Side-chain substitutions in a nanobody against a HemN C-terminal domain protein

The surface covered by this nanobody was mostly helical, with exposed leucines and a tryptophan among polar and charged residues, and it extended onto neighboring loops and strands. It belonged to a HemN C-terminal domain-containing protein from Chloroflexota, and the sequence used may represent just one domain of that protein.

Target sequence: MRAIDDSSVKYAAVLRLLQIWKQLPESDLSRMLRQYYLITDDFREMEDQGLLTMTFVGDEYLINTTTLGRLWLEQYSSEGNSNVI

Starting nanobody: DVQLVESGGGLVQAGGSLRLSCAASGFTFSNYIMYWGRQAPGKGREWVSGIHGSGLLSAYASSVKGRFTISRDNAKNTLYLQMNNLKPEDTALYYCAKSLGEYGPGYGADDVDYWGQGTQVTVSS

Predicted structure:
């Protein structure tokens, strides 16, 4: 799954919001991107690839930007994939 | 102690190629995201490329995408940057960097905890 590119639209959507906000609760990301039906394992897959980090605070995960995630998004966008919803 | 030692820089004509190496020691190389960054004279530092510890995911700044290729050899603890079709604006000190490992608080601008000394790349027009 981590080497498969079929999740790239979903990844880009998450990373675009993190580019703006730097850090967002998992619940906010799931709500703002409800069309992707995101669950904790989706964020875990991204963290395992270094695209974001997850910090447990209180009763949920805060999702944080990383340098690699920002580079990945820049590359994705420059390849003509800027229409992520 | 962590050590990152870059090599392979030099003077090259526009359109040429160079391959940079970064020899790593003092940590478990395969566990860390590695980056190449650069700093041109009188300018701030910018990130060029990054690669996951496994080598299976990499990403590039838009200014170098399609021209530069990052790779790593975890058996040799070495990070590489193949630079093709070099342009004068690529002139900079190039340095490798390692991630913090397990990402802690304050990732913003500084999710990197060690930098090499750098190797100079100069591209003549």
């Amino acid at each position: 799954m981590r080497a498969i590119d079929d999740s790239s639209v979903k990844y880009a959507a998450v990373l675009r919001l993190l580019q703006i906000w730097k850090q967002l609760p998992e619940s906010d990301l799931s709500r703002m991107l409800r069309q992707y039906y995101l669950i904790t394992d989706d964020f875990r897959e991204m963290e395992d690839q270094g695209l974001l980090t997850m910090t447990f605070v209180g009763d949920e995960y805060l999702i944080n930007t990383t340098t690699l995630g920002r580079l990945w998004l820049e590359q994705y966008s420059s390849e003509g994939n800027s229409n992520v919803i | 102690d962590v050590q990152l030692v870059e090599s392979g820089g030099g003077l090259v004509q526009a359109g040429g190629s160079l391959r940079l190496s970064c020899a790593a020691s003092g940590f478990t190389f395969s566990n860390y995201i590695m980056y190449w960054g650069r700093q041109a004279p009188g300018k701030g530092r910018e990130w060029v490329s990054g690669i996951h510890g496994s080598g299976l995911l990499s990403a590039y700044a838009s200014s170098v995408k399609g021209r530069f290729t990052i790779s790593r050899d975890n058996a040799k603890n070495t990070l590489y940057l193949q630079m093709n079709n070099l342009k004068p604006e690529d002139t900079a000190l190039y340095y490798c960097a390692k991630s913090l490992g397990e990402y802690g608080p304050g990732y913003g601008a500084d999710d990197v905890d060690y930098w090499g000394q750098g190797t100079q790349v100069t591209v003549s027009s």

All structures were computed, and effects on binding were judged by how a structure prediction model scored the interface, with nothing measured at the bench. Residues are numbered sequentially along each chain, without an antibody numbering scheme. Each step made one or two substitutions in the template, meaning the best design up to that point.

In the starting model, binder residues I33 and Y35 of CDR1, W47 of the framework, and L57 and A59 of CDR2 covered a patch built around target T67, L68, L71 and W72. Around them, binder H52 hydrogen-bonded to the backbone of target D48, framework residues Y60, S62 and K65 met target E74, Q75 and E79, and D111 of CDR3 hydrogen-bonded to target T67.

Step 1 combined Y107R and G108S in CDR3, and the pair was predicted to impair binding. Binder Y107 had only grazed target T53, and G108 had no steady partner, yet the variant could not be placed on the target with confidence. Such sparse contacts did not explain the result, and neither substitution could be blamed separately. The starting design remained the template.

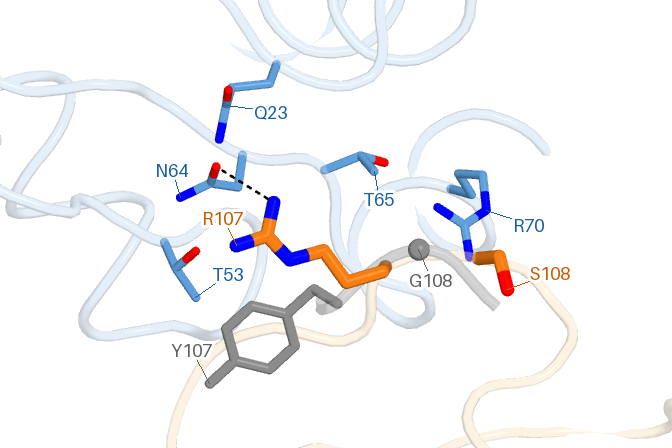
Y107R and G108S are shown near target T53, N64, T65 and R70, with old side chains in gray, new ones in orange and target residues in blue. Only one of the repeated predictions is pictured each time, with dashes for its possible hydrogen bonds; only those that persist from model to model count as bonds in the text.

Step 2 made L57Y in CDR2 and P105S in CDR3, giving a variant that was superior by the score. Binder L57 had rested against target Q49, L51, L68 and W72, whereas the tyrosine kept only Q49. The serine lightly touched target T53, where proline had made no steady contact, and binder S62 lost its backbone hydrogen bond to target E74. The contacts offered no clear reason for the gain, although removing proline may have let CDR3 settle differently. Both substitutions entered the template.

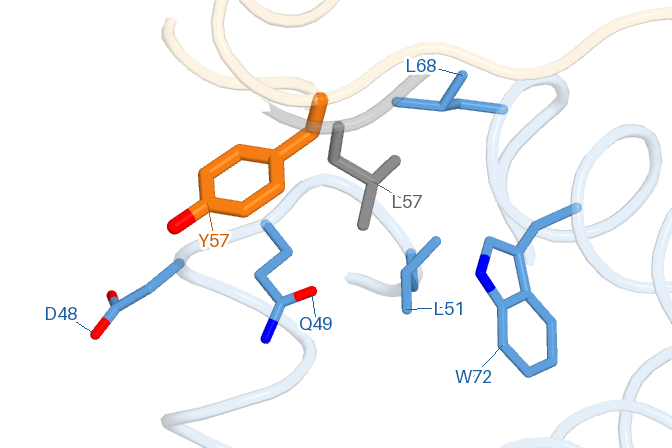
L57Y is shown with target D48, Q49, L51, L68 and W72.

In step 3, the CDR2 substitution A59K was strongly disfavored by the calculation. The alanine's methyl group had sat against target L71 and W72, and with lysine no reliable complex emerged. A long, charged side chain probably could not fit against this hydrophobic patch, where it would also have to shed water. A59 was kept.

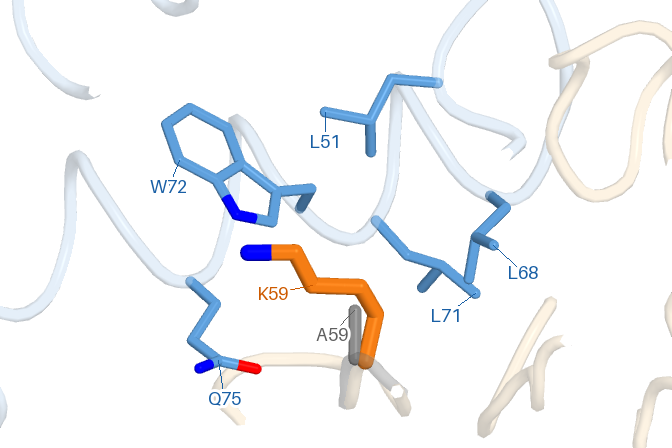
A59K is laid onto the earlier design's pose, beside target L68, L71, W72 and Q75.

Step 4 paired Y35G in CDR1 with S58R in CDR2, and the result was far inferior by the score. Binder Y35 had lain against target T67 and L68 and hydrogen-bonded to the L68 backbone, while S58 had no consistent contact. The variant's placement became uncertain. Losing the entire tyrosine side chain was the likelier cause, though the arginine may have contributed. Neither was retained.

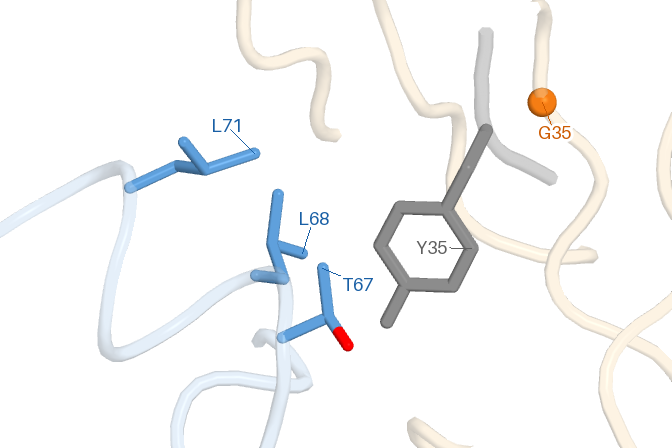
Y35G is shown with target T67, L68 and L71.

Step 5, Y57S in CDR2, was disfavored by the calculation. Serine still met target Q49, as tyrosine had, and the differences appeared in CDR3. Binder D111 lost its contact with target T66 and its hydrogen bonds to T67, while binder A109 reached T66 and binder D110 formed a salt bridge with target R70. The larger side chain may have helped set the angle of the whole nanobody, so that shrinking it was felt elsewhere. Y57 stayed.

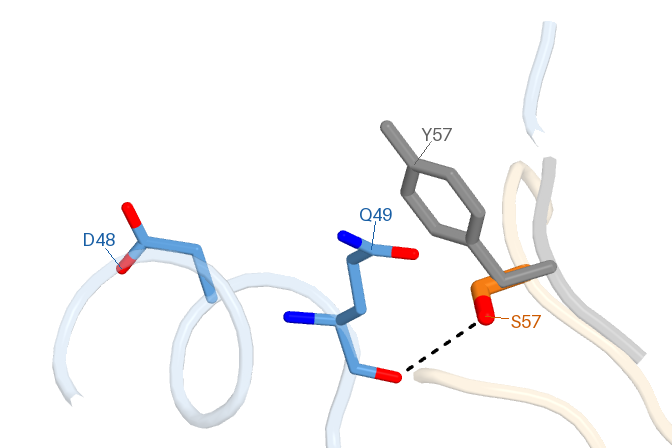
Y57S is shown beside target D48 and Q49.

Step 6 introduced G106P in CDR3 and left predicted binding about the same. Glycine had skimmed target T53 and T55, and proline skimmed T55 and N64. Binder Y35 gained contact with target L71 and the backbone of binder S105 hydrogen-bonded to target T53, but binder S62 lost a hydrogen bond to target E74. The loop apparently tolerated a rigid residue here without profiting from it, and the template was unchanged.

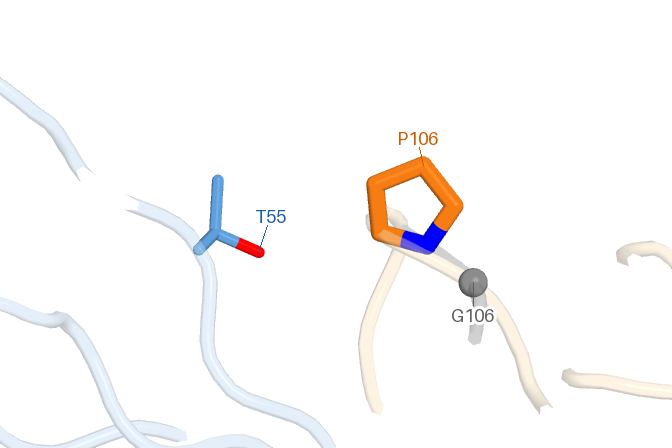
G106P is shown next to target T55.

In step 7, G50S in the binder's CDR2 was predicted to impair binding severely. This glycine had been in faint contact with target L68 and L71, and the serine variant had no dependable docked position. A glycine with little contact can matter for the room it leaves: even a small polar side chain probably crowded the target's leucines. The glycine was retained.

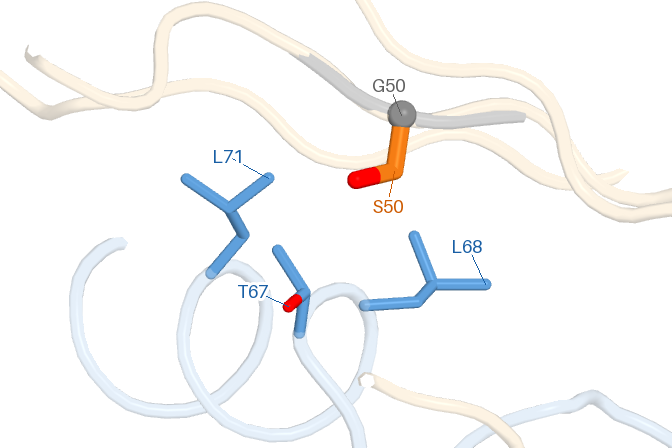
Binder G50S is laid onto the earlier design's pose, near target T67, L68 and L71.

Step 8 made D111L in CDR3, which was inferior by the score. The aspartate had contacted target T66 and T67, hydrogen-bonded to both the backbone and side chain of T67, and formed a salt bridge with target R70. Leucine, which can make none of those polar bonds, found no steady contact. Binder D110 took over the salt bridge, and binder I33 lost touch with target G50. A replacement charge pair seemed insufficient to make up for the rest, and D111 was kept.

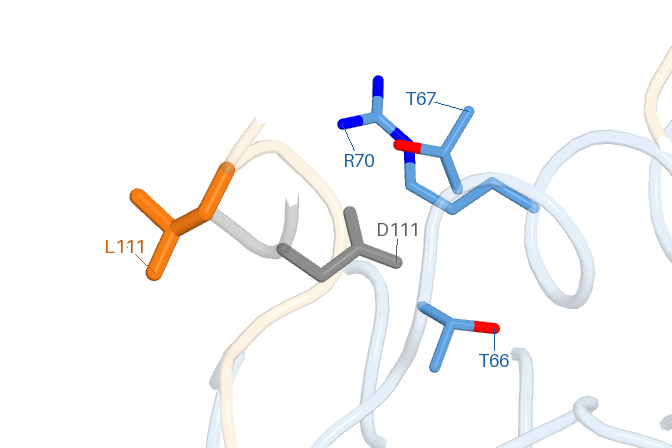
D111L is shown with target T66, T67 and R70.

Step 9 returned to CDR2 with G50P, and the calculation strongly disfavored it. Where the binder's glycine had lain just within reach of target L68 and L71, proline gave no trustworthy complex. Since a polar and a nonpolar replacement fared alike, lack of space was a plausible shared cause, and proline may also have distorted the backbone. The template stayed as it was.

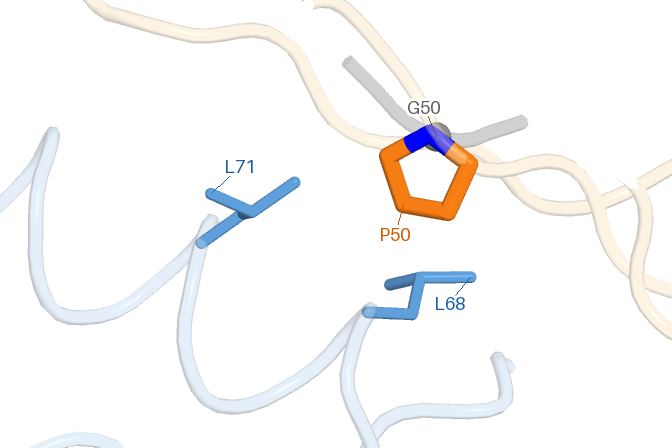
Binder G50P is shown beside target L68 and L71.

Step 10 combined Y35N in CDR1 with S105L in CDR3 and was predicted to impair binding greatly. Binder Y35 had engaged target T67 and L68, S105 had brushed target T53, and the new design could not be docked convincingly. Asparagine can form hydrogen bonds but lacks tyrosine's reach and ring surface. That reading agreed with step 4, although the bulkier leucine could also have interfered. Both were discarded.

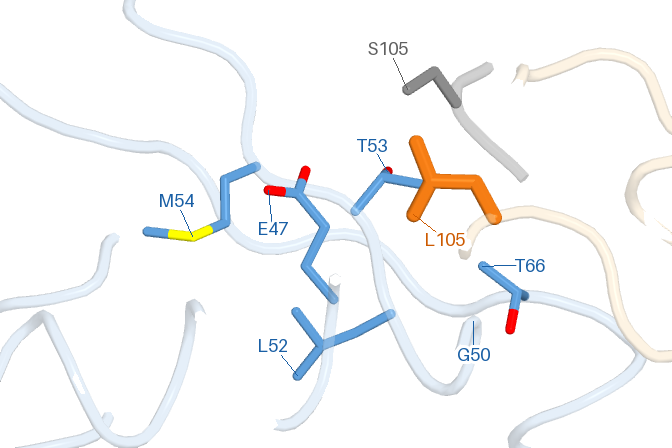
S105L is laid onto the earlier design's pose, among target E47, L52, T53, M54 and T66.

In step 11, I33Y in CDR1 proved inferior by the score. Isoleucine had contacted target G50 and L68, but tyrosine kept only G50. Nearby, binder Y35 lost both its packing and its hydrogen bond with target L68. Binder D110 replaced D111 against target T66 and gained a hydrogen bond to the T67 backbone. The large ring seemed to disturb the fit around L68, so I33 remained.

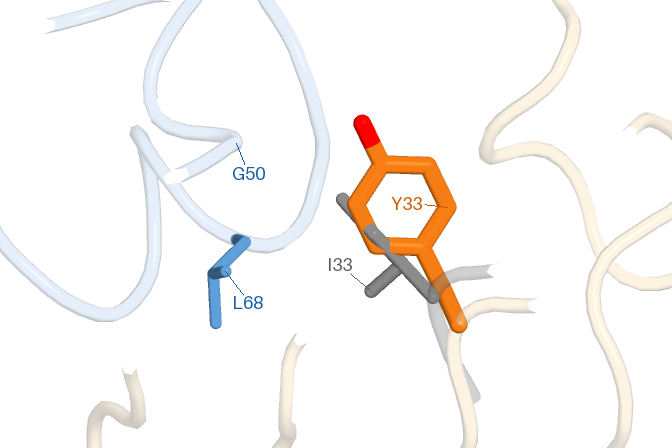
I33Y is shown with target G50 and L68.

Step 12 made S105G and A109G, both in CDR3, and the calculation favored the pair. Position 105 stayed in light contact with target T53. Binder A109 had leaned on target K22, whereas the glycine lay loosely by target T65 and R70, and binder S62 regained its backbone hydrogen bond to target E74. Added flexibility may have let the loop sit more comfortably, but this step could not apportion the credit. Both were carried forward.

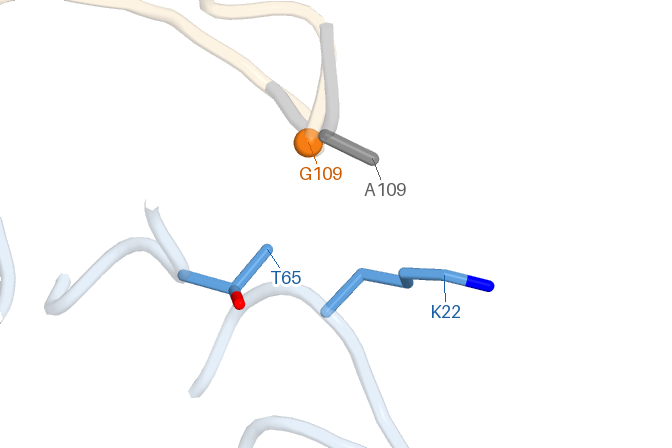
A109G is shown near target K22 and T65.

Step 13, E102N in CDR3, was predicted to improve binding. The glutamate had no steady partner, and asparagine only grazed target E47. Its neighbor, binder Y103, however, now lay against E47 and hydrogen-bonded to target D48. Removing a negative charge plausibly let the loop approach this acidic edge. Elsewhere, binder K65 gained a salt bridge to target E79, while binder Y107 left target T55 and binder D111 lost its salt bridge to target R70. This variant became the template.

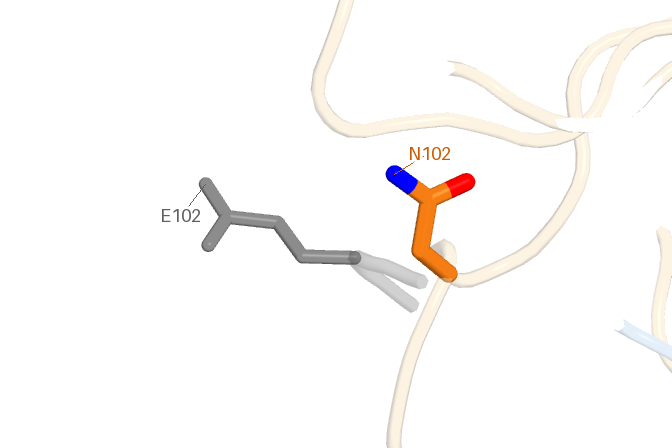
E102N is shown with the old binder laid onto the new pose and no target residue close enough to draw.

Step 14 put serine back into CDR3 with G105S, and the design was superior by the score. Glycine had made a backbone hydrogen bond to target T53, whereas serine nestled against T53 and N64. A small polar side chain seemed to suit these polar strand residues. The result also hinted that A109G had driven the gain in step 12, though the loop had since changed at position 102. S105 was adopted.

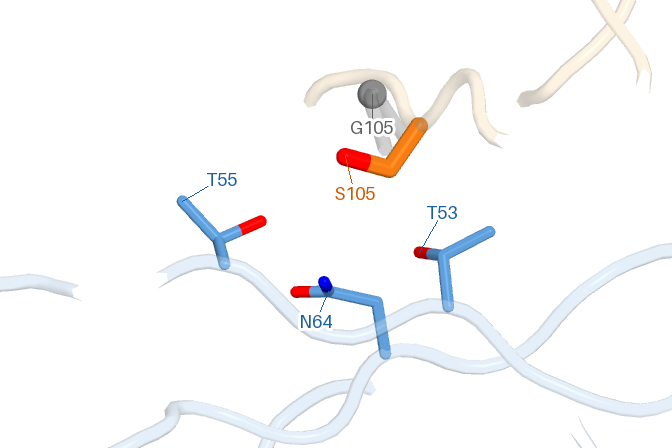
G105S is shown with target T53, T55 and N64.

In step 15, the calculation disfavored I33N in CDR1. Isoleucine's packing against target G50 and L68 dwindled to glancing contact. Binder Y35 also lost target L71, and binder Y103 lost its interactions with target E47 and D48. Together with step 11, this suggested that position 33 needed a hydrophobic side chain of moderate size. The template kept isoleucine.

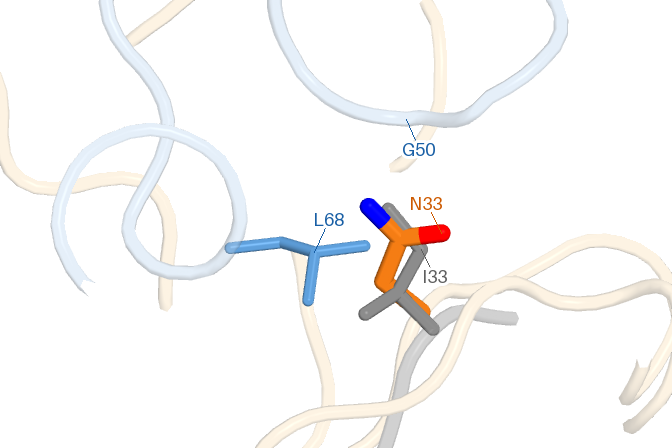
I33N is shown beside target G50 and L68.

Step 16 made G104A in CDR3, which was essentially neutral by the score. Glycine and alanine each made only marginal contact with target T53, and no other contacts changed. The extra methyl group appeared to have room but little to do, and it was not carried forward.

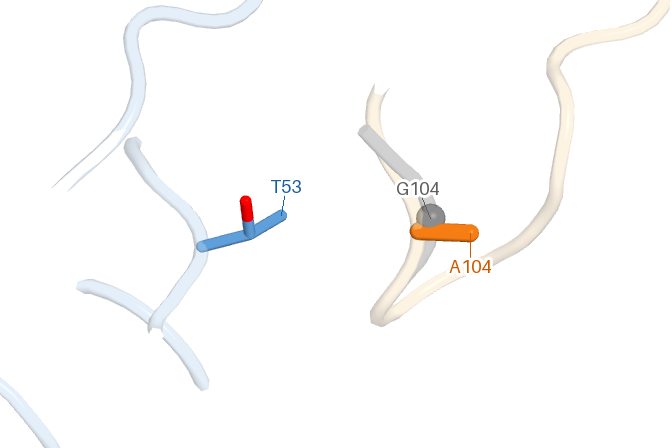
G104A is shown next to target T53.

Step 17, Y35F in CDR1, was predicted to impair binding sharply. Phenylalanine still lay against target T67 and L68 but lost the contact with L71 and the hydrogen bond to the L68 backbone. Binder W47 also lost target L71, and binder S62 lost its hydrogen bonds to target E74. Because only a hydroxyl group had been removed, this step isolated what steps 4 and 10 could not. The tyrosine's hydrogen bond probably held the surrounding interface in register, and Y35 stayed.

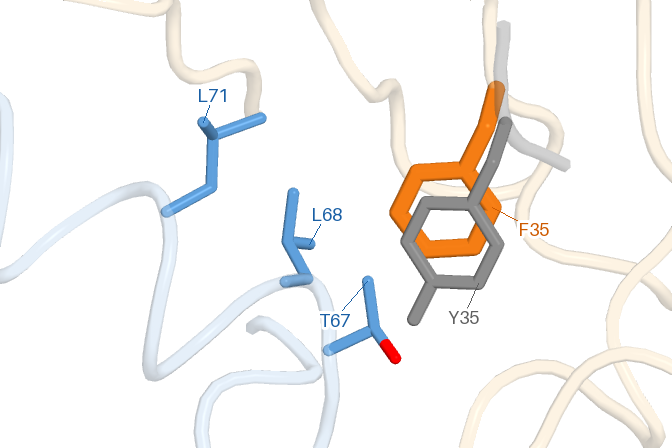
Y35F is shown with target T67, L68 and L71.

Step 18 tried G108S alone in CDR3, and it was inferior by the score. Glycine had brushed target K22, while serine had no lasting contact. Binder H52 gained contact with target D48 and binder G106 a backbone hydrogen bond to target T55, but binder Y35 lost target L71 and binder S105 lost target N64. The loop may have relied on a backbone shape that glycine adopts more easily, which could also have mattered in step 1. G108 was kept.

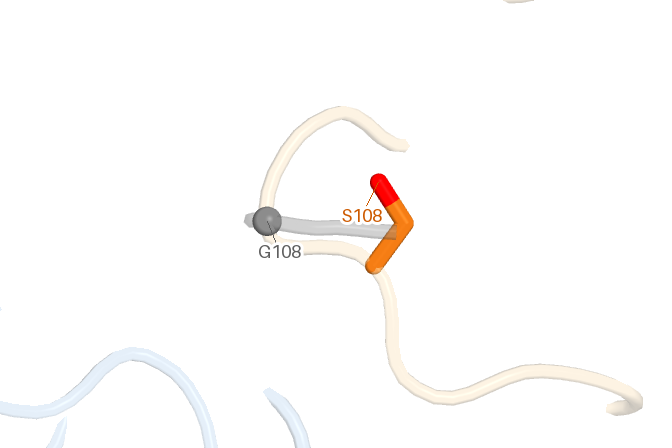
G108S is shown with no target residue close enough to draw.

The best design overall was the template from step 14. It differed from the start by L57Y, E102N, P105S and A109G, was far superior to it by the score, and had a confidently predicted interface, in which the backbone of binder G109 hydrogen-bonded to target R70.

Final nanobody: DVQLVESGGGLVQAGGSLRLSCAASGFTFSNYIMYWGRQAPGKGREWVSGIHGSGLYSAYASSVKGRFTISRDNAKNTLYLQMNNLKPEDTALYYCAKSLGNYGSGYGGDDVDYWGQGTQVTVSS

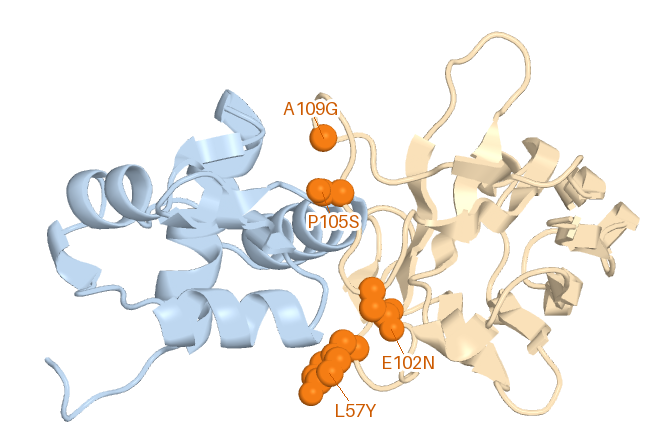
The whole final complex is shown with the target in pale blue, the binder in pale orange and the side chains that differ from the start as orange spheres.

Taken together, the predictions favored a binder that fitted closely over target T67, L68, L71 and W72. On the binder, that meant a tyrosine at 35 with its hydroxyl intact, a medium-sized hydrophobic residue at 33, glycine at 50 and a small nonpolar residue at 59, with W47 alongside. Around this core, they favored aspartate at 111 for hydrogen bonding to target T67, and tyrosine over serine at 57 beside target Q49. Binder H52, Y60, S62 and K65 supplied further contacts but, like W47, were never varied.

In CDR3, the predictions favored neutral asparagine at 102, with Y103 reaching target E47 and D48, along with serine at 105, glycine at 108 and probably glycine at 109. They argued most strongly against added bulk at binder position 50, a long charged residue at 59 and any of the tested replacements for Y35. They also disfavored an aromatic or polar residue at 33, a hydrophobic one at 111, and a negative charge at 102 near the target's acidic edge.